The target is a DUF465 domain-containing protein from Robiginitomaculaceae.

Target sequence: MSDDHSSDLPNVANDEAAEPSREELEALLEKLRLEHRRVDLEIDALIETGVSDVLKIRRMKKIKLSMKDQIVYLENQLTPDIIA

Starting nanobody, numbered sequentially rather than by an antibody scheme: QVQLVESGGGLVQAGGSLRLSCAASGSTRIIGIMGWYRQAPGKQRELVAAITRGGSTDYADSVKGRFTISRGNAKNTVYLQMNSLSVEDTAVYYCAAAPGSDKSVTLSEVIPFYWGQGTQVTVSS

A model of the two together, with the target as the first chain:
């Protein structure tokens, strides 16, 4: 990885950042969807067993919602016109 | 790929200060949130402070008023100014980053995707 050499160090004041490749975006999205599914299944298991308290389940549901927001964000980066 | 590189850790006496730095490189445009987590021996990794690309911040209750997170000029560098340090602040501090919009306000619930190697902060009496 040598992308950091494309920026002149004394002159990195502007906020331009390197664009991810489509392959990178797709890999991130796949990983995040898998984690979202894992969290969803874990919540179901905790409810089914009755072992965990309500606050833990509530926290995990909030994490799941945050993952959904990240998924939507990444989907929009994958050329939204094609997806929509 | 996004790479995160921390610096600034070390040994400091109680009551002292340290400033941690984290530089992000690579495909950083998709990163909307950067932050600092820490892990003390025998404890779970916990969020210390986070900042969005838009400048919103959030802090753990245990560090409010003592720690300040900020962004550098390039906005791909994040700093953690740690003041009034105590022994309880001893931990490995990790820089972390997550994809997302720069308008998210639920910082403590974001799941980081990228992690730095960690930098040790040791506070002695």
């Amino acid at each position: 990885m040598s992308d950091d050499h494309s920026s002149d160090l004394p002159n990195v004041a502007n906020d331009e950042a390197a664009e991810p490749s489509r392959e990178e975006l797709e890999a991130l999205l796949e990983k995040l969807r898998l984690e979202h599914r894992r969290v969803d299944l874990e919540i179901d298991a905790l409810i089914e067993t009755g072992v965990s308290d309500v606050l833990k389940i509530r926290r995990m549901k909030k994490i799941k919602l945050s993952m959904k927001d990240q998924i939507v964000y990444l989907e929009n980066q994958l050329t939204p016109d094609i997806i929509a | 790929q996004v790479q995160l590189v921390e610096s600034g850790g070390g040994l400091v006496q109680a009551g002292g200060s340290l400033r941690l730095s984290c530089a992000a490189s690579g495909s950083t445009r998709i990163i909307g949130i950067m932050g600092w987590y820490r892990q003390a021996p025998g404890k779970q990794r916990e969020l210390v402070a986070a900042i969005t690309r838009g400048g919103s911040t959030d802090y753990a209750d245990s560090v409010k008023g003592r720690f300040t997170i900020s962004r550098g000029n390039a906005k791909n560098t994040v700093y953690l100014q740690m003041n009034s340090l105590s022994v309880e602040d001893t931990a490995v501090y990790y820089c972390a980053a997550a994809p997302g919009s720069d308008k998210s306000v639920t910082l403590s619930e974001v799941i980081p995707f990228y992690w730095g190697q960690g930098t040790q902060v040791t506070v002695s009496s």

Nothing here has been measured: both the structures and the effects of the mutations are computed predictions.

## Step 1: I30Y + S101W

The pair I30Y + S101W is expected to hurt. In the starting binder, I30 in CDR1 rests against target P20, and S101 in CDR3 against target Y73. With both replaced by large aromatics, the nanobody can no longer be placed reliably. Crowding is plausible, but either mutation could be responsible. The starting design remains the current lead.

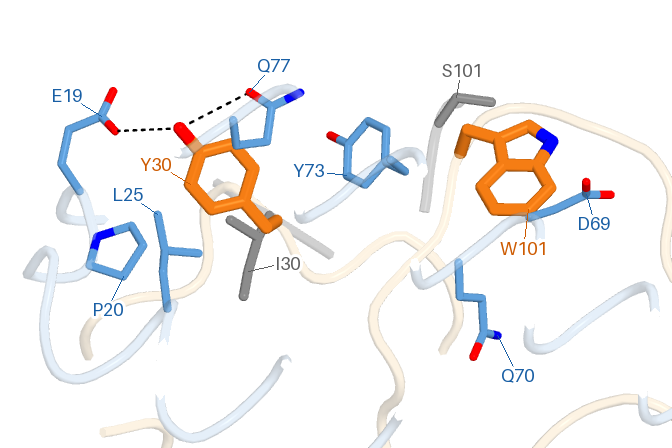
I30Y + S101W near target P20 and Y73, with old side chains in gray, new ones in orange and target residues in blue. Here and below, any dashes link polar atoms that lie close in one sampled model; the text follows the consensus of the predictions, so the two can differ.

## Step 2: F113Q

With F113Q in CDR3, predicted binding is improved. The phenylalanine lies against target L28, K31 and L32, whereas glutamine keeps the L32 contact and hydrogen bonds to target K31 and Q70. Binder P99 also trades its backbone hydrogen bond to target Q70 for packing against Q70 and Y73. This patch mixes leucines with polar groups, so it may suit a polar side chain better than a rigid ring. F113Q is carried forward.

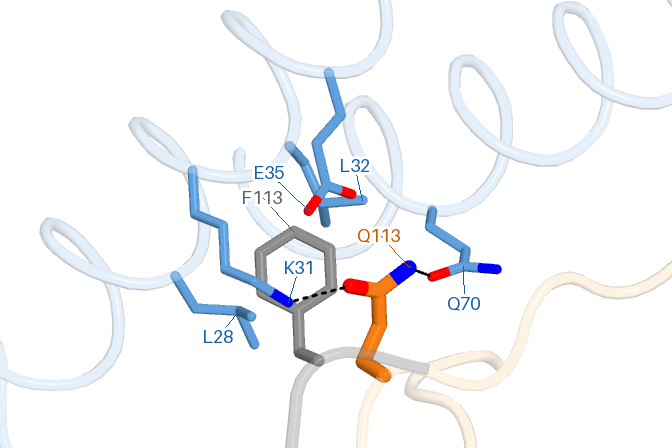
F113Q among target L28, K31, L32 and Q70.

## Step 3: S27I + S108E

Combining S27I + S108E makes the modelled interaction much weaker. S27 in CDR1 sits against target P20 and hydrogen bonds to E24; isoleucine touches both but has no hydroxyl to offer the carboxylate. E108 in CDR3 only grazes target R59 and I63. The nanobody shifts, its R29 loses a backbone bond to target A18 and packing against E19, and its E109 loses a salt bridge to target K62. The pair is dropped.

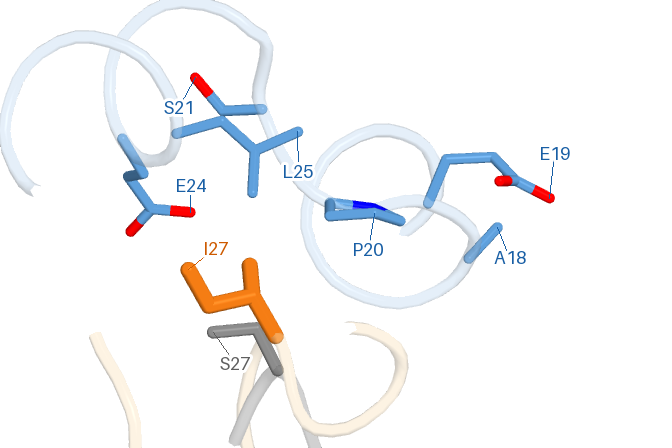
S27I beside target P20 and E24.

## Step 4: S108I

S108I leaves predicted binding essentially unchanged. Neither serine nor isoleucine makes a lasting target contact here, so the added hydrophobic surface apparently goes unused. Binder P99 comes off target Y73, and binder Q113 loses its hydrogen bond to target Q70, without evident cost. The current lead stays.

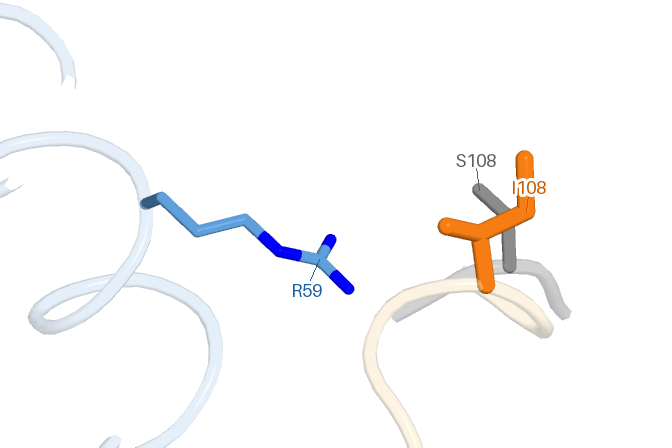
S108I with target R59.

## Step 5: S27L

On its own, S27L is predicted to be very harmful. Serine fits against target P20 and bonds to E24, while the leucine variant has no dependable placement on the target. The likely reading is that this site needs a small hydrogen bond donor, which also makes S27I the main suspect in step 3. S27 is retained.

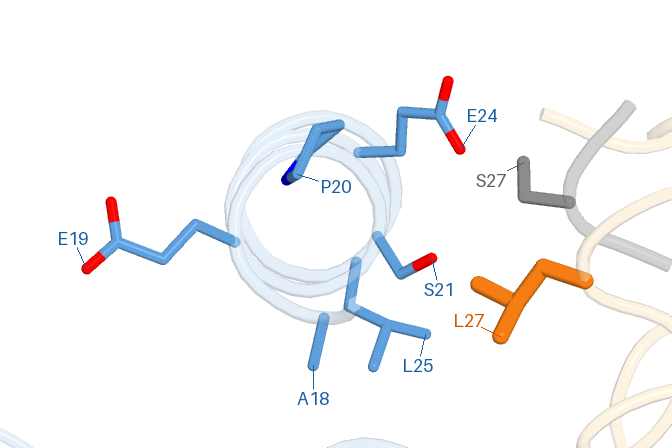
S27L near target P20, S21 and E24.

## Step 6: G100F

G100F in CDR3 is predicted to be harmless, though no help. Glycine just brushes target Y73, whereas phenylalanine lies against target D69 and Q70, and binder I30 gains a backbone hydrogen bond to Y73. There is room for the ring, but covering polar residues with it may earn little. The current lead keeps glycine.

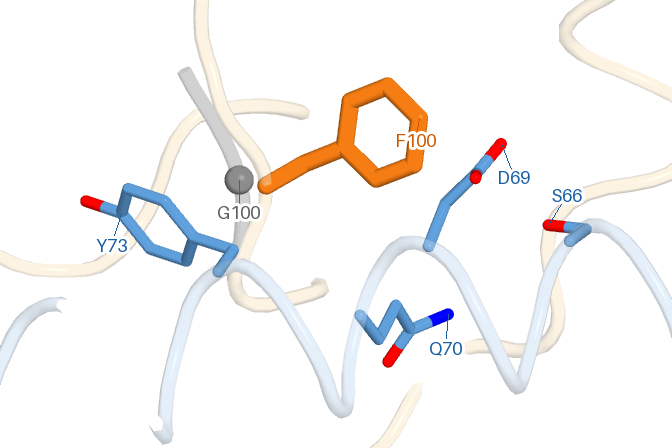
G100F alongside target D69, Q70 and Y73.

## Step 7: I33T + Q113S

After I33T + Q113S, the modelled interaction is about as strong as before. Position 33 in CDR1 has no persistent target contact with either residue. Serine at 113 gives up the hydrogen bonds to target K31 and Q70 and only skims L28 and K31. Binder P99 also leaves target Y73, and binder E109 loses its bridge to target K62. This tolerance suggests that step 2 owes more to removing phenylalanine than to particular hydrogen bonds. Neither mutation is kept.

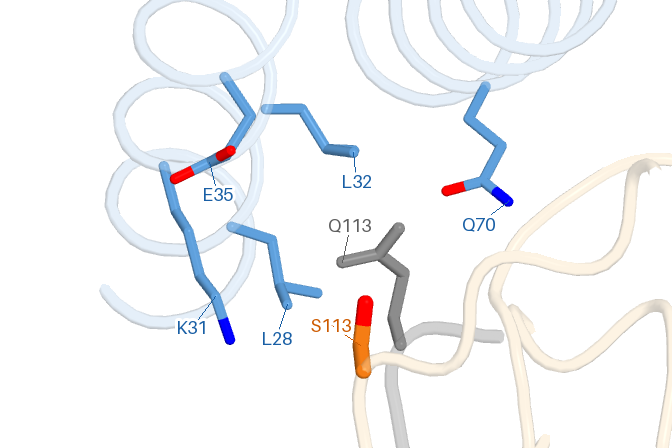
Q113S with target L28, K31 and Q70.

## Step 8: R29S + S108E

The R29S + S108E variant is expected to be a stronger binder. In CDR1, serine loses the arginine's salt bridge to target E19, hydrogen bond to Q77 and contact with A17, but preserves the backbone pairing with A18 and the packing against E19. In CDR3, E108 takes over from binder E109 as the salt bridge partner of target K62. Binder I30 gains target L74, while binder P99 leaves target Y73.

The target loop seems to need the backbone at 29 more than a long basic side chain, and an acid at 108 may be well placed for the lysine. Neither mutation can be credited alone, and both enter the current lead.

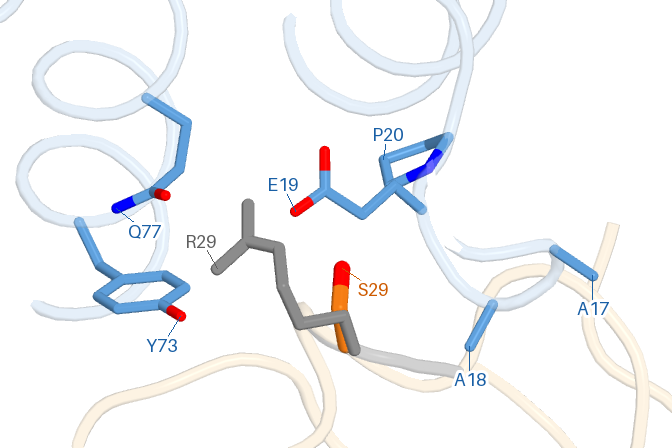
R29S near target A17, A18, E19 and Q77.

## Step 9: P99V

P99V in CDR3 is expected to help. Like proline, valine nestles against target Q70 and L74, and it also restores a backbone hydrogen bond to Q70. Removing the proline ring may let the loop settle more comfortably while keeping a hydrophobic side chain on the helix. The gain comes even though binder I30 leaves target L74 and binder Q113 loses its bond to target K31 and its packing against L32. V99 is carried forward.

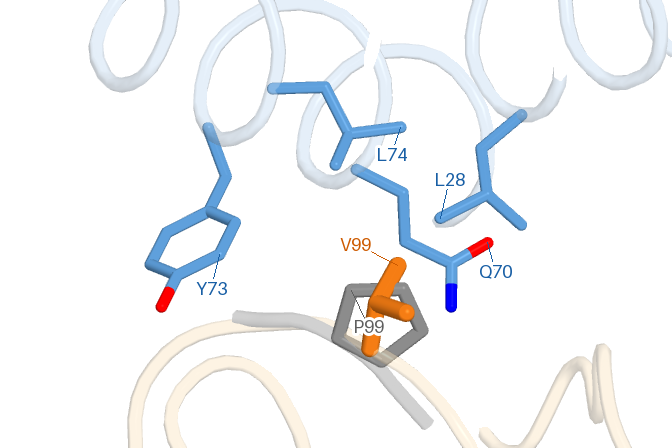
P99V among target L28, Q70, Y73 and L74.

## Step 10: S101G

Predicted binding is about the same with S101G. In the current lead, serine makes only glancing contact with target Y73, and glycine does likewise, so the hydroxyl appears to contribute little. Serine stays.

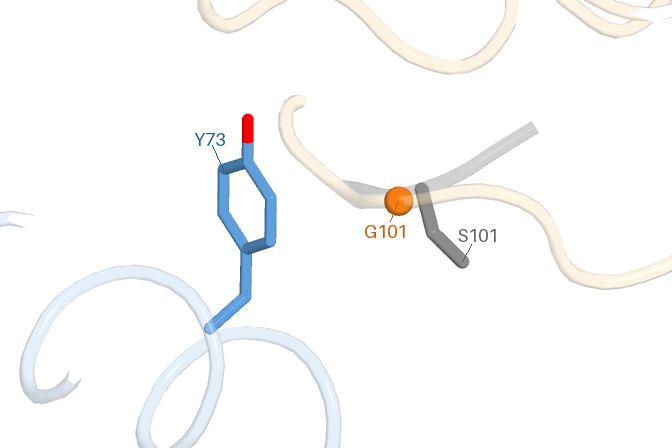
S101G beside target Y73.

## Step 11: A98R + E108L

With A98R + E108L, both in CDR3, predicted binding is reduced. Alanine scarcely reaches target Q70, while arginine leans on it and hydrogen bonds to target S66. Leucine at 108 makes a backbone hydrogen bond to target R59 but cannot keep the salt bridge to K62. Binder V99 shifts its packing from target Q70 to L28 and Y73, and binder I111 loses its backbone bond to Q70. The missing charge pair or the disturbance around Q70 could outweigh the new contacts. Both mutations are discarded.

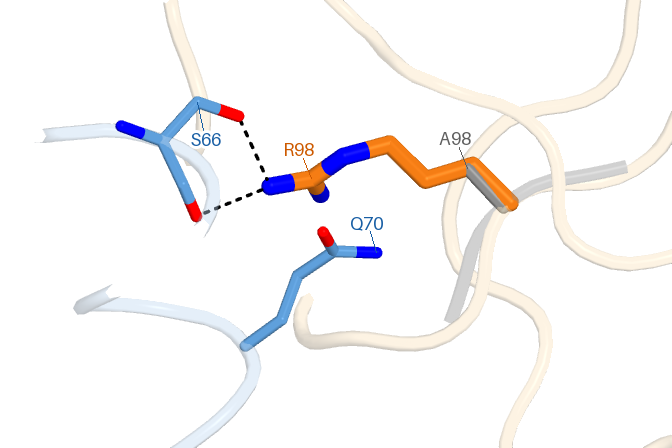
A98R with target S66 and Q70.

## Step 12: T106D

T106D is expected neither to help nor to hurt. This CDR3 position makes no sustained contact as threonine or aspartate, so the new charge presumably finds no partner on the target. The current lead is unchanged.

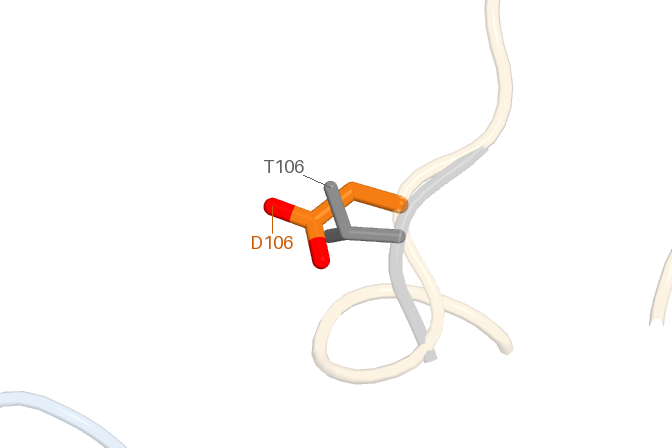
T106D, with no target residue close enough to be drawn.

## Step 13: V99I

V99I makes little difference to predicted binding. Isoleucine keeps the backbone bond to target Q70 and the contact with L74, and its side chain meets target L28 and Y73 instead of Q70. Binder I30 also picks up target L25. Either branched hydrophobic residue seems to serve, and the wider contact brings no clear gain. Valine stays.

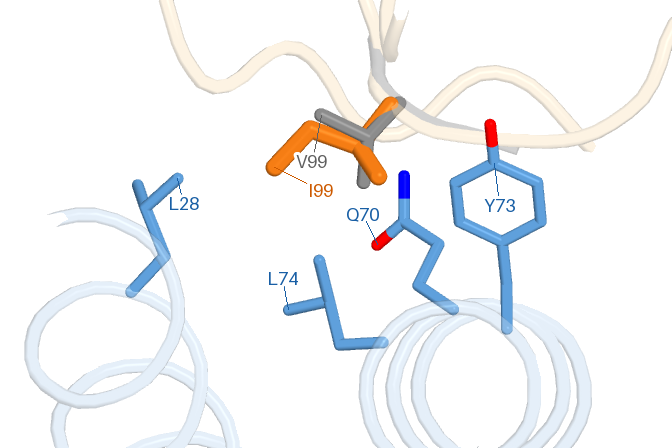
V99I among target L28, Q70, Y73 and L74.

## Step 14: S27F

The modelled interaction gets weaker with S27F. The ring spreads over target E19, P20 and E24, but the serine's hydrogen bond to E24 is gone. So are the bonds from the backbone of binder Q1 to target E24 and from binder S29 to target E19. Hydrophobic bulk again looks a poor substitute for this polar network, and the current lead keeps S27.

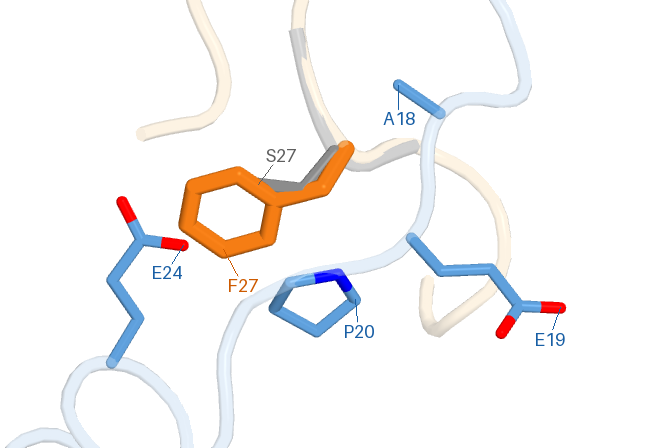
S27F beside target E19, P20 and E24.

## Step 15: G100L + E108Y

Together, G100L + E108Y are predicted to be harmful. Where glycine only brushes target Y73, leucine lies against target D69 and Q70, and binder V99 loses its packing against Q70. Tyrosine at 108 gives up the salt bridge to target K62 and finds no stable replacement. Since phenylalanine at 100 is tolerated in step 6, the lost bridge is the likelier cause, though this step does not isolate it. Neither mutation is adopted.

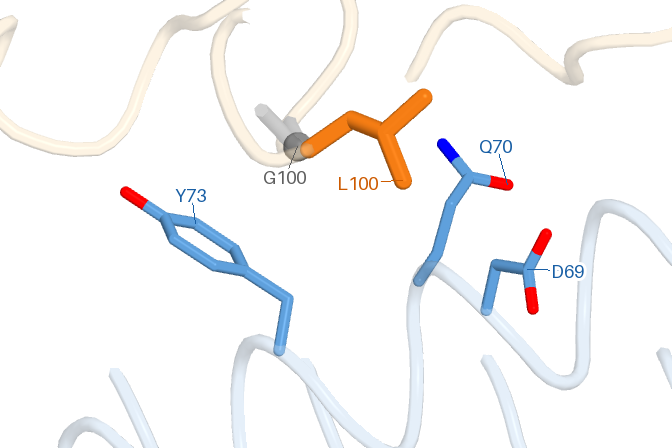
G100L alongside target D69, Q70 and Y73.

## Step 16: G100I + S101F

The G100I + S101F variant is expected to be a far weaker binder. Both original residues touch target Y73 only lightly. Now I100 grazes target S66 and Q70, while binder F101 and V99 press against Y73. Binder E108 loses its salt bridge to target K62, although binder E109 comes to rest against that lysine. Adjacent bulky residues may distort CDR3, but the contacts do not fully explain so large a drop. The current lead stands.

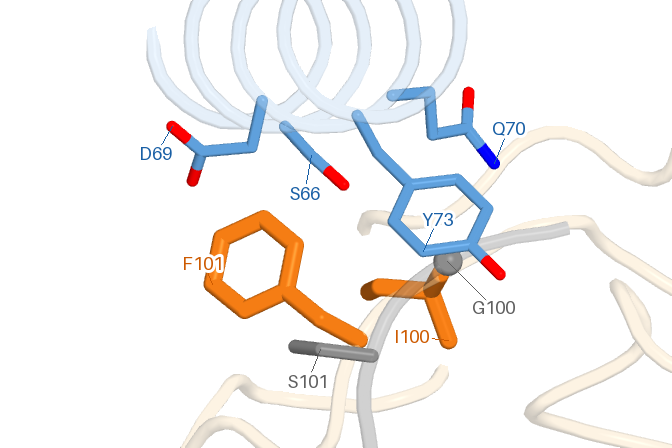
G100I + S101F near target S66, D69, Q70 and Y73.

## The resulting design

The best design carries R29S + P99V + S108E + F113Q. It is expected to be a much stronger binder than the starting nanobody, and its interface is modelled with confidence.

Final sequence: QVQLVESGGGLVQAGGSLRLSCAASGSTSIIGIMGWYRQAPGKQRELVAAITRGGSTDYADSVKGRFTISRGNAKNTVYLQMNSLSVEDTAVYYCAAAVGSDKSVTLEEVIPQYWGQGTQVTVSS

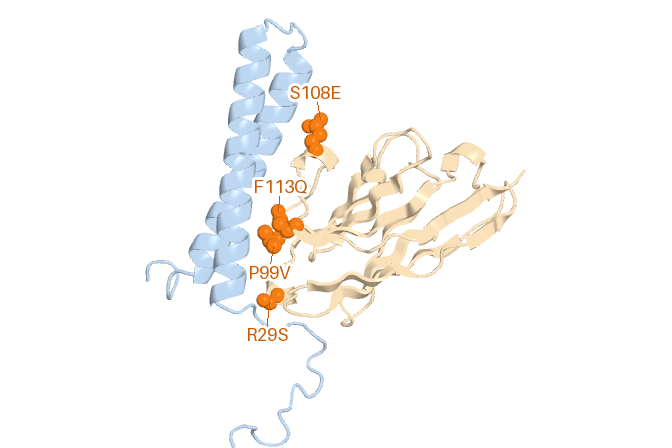
The whole final complex, with the target in pale blue, the binder in pale orange and the side chains that differ from the start as orange spheres.

## What this target wants

In CDR1, the predictions favor small polar residues against the target loop from A18 to P20 and the nearby E24. Serine at 27 is the clearest preference, as every variant with a larger hydrophobic residue there fares worse. Binder T28 and S29 pair with the backbone of target A18, and binder I30 spans target P20 and Y73.

In CDR3, they favor valine or isoleucine at 99, against target L74 and with a backbone bond to Q70, and a polar residue over phenylalanine at 113. Glutamate at 108, facing target K62, also appears favored, although that evidence comes from paired mutations. Binder I111 covers target I63, S66 and M67, binder Y114 meets target L28, and binder K103 pairs with target D69, but no alternatives are tried at these positions.

The substitutions tried at 33 and 106 make little predicted difference. The predictions argue against bulk at 27 and, less certainly, against aromatics at 101 or removing the acid at 108. Extra packing alone is a poor guide, especially when it displaces the hydrogen bonds to target E24 or the salt bridge to target K62.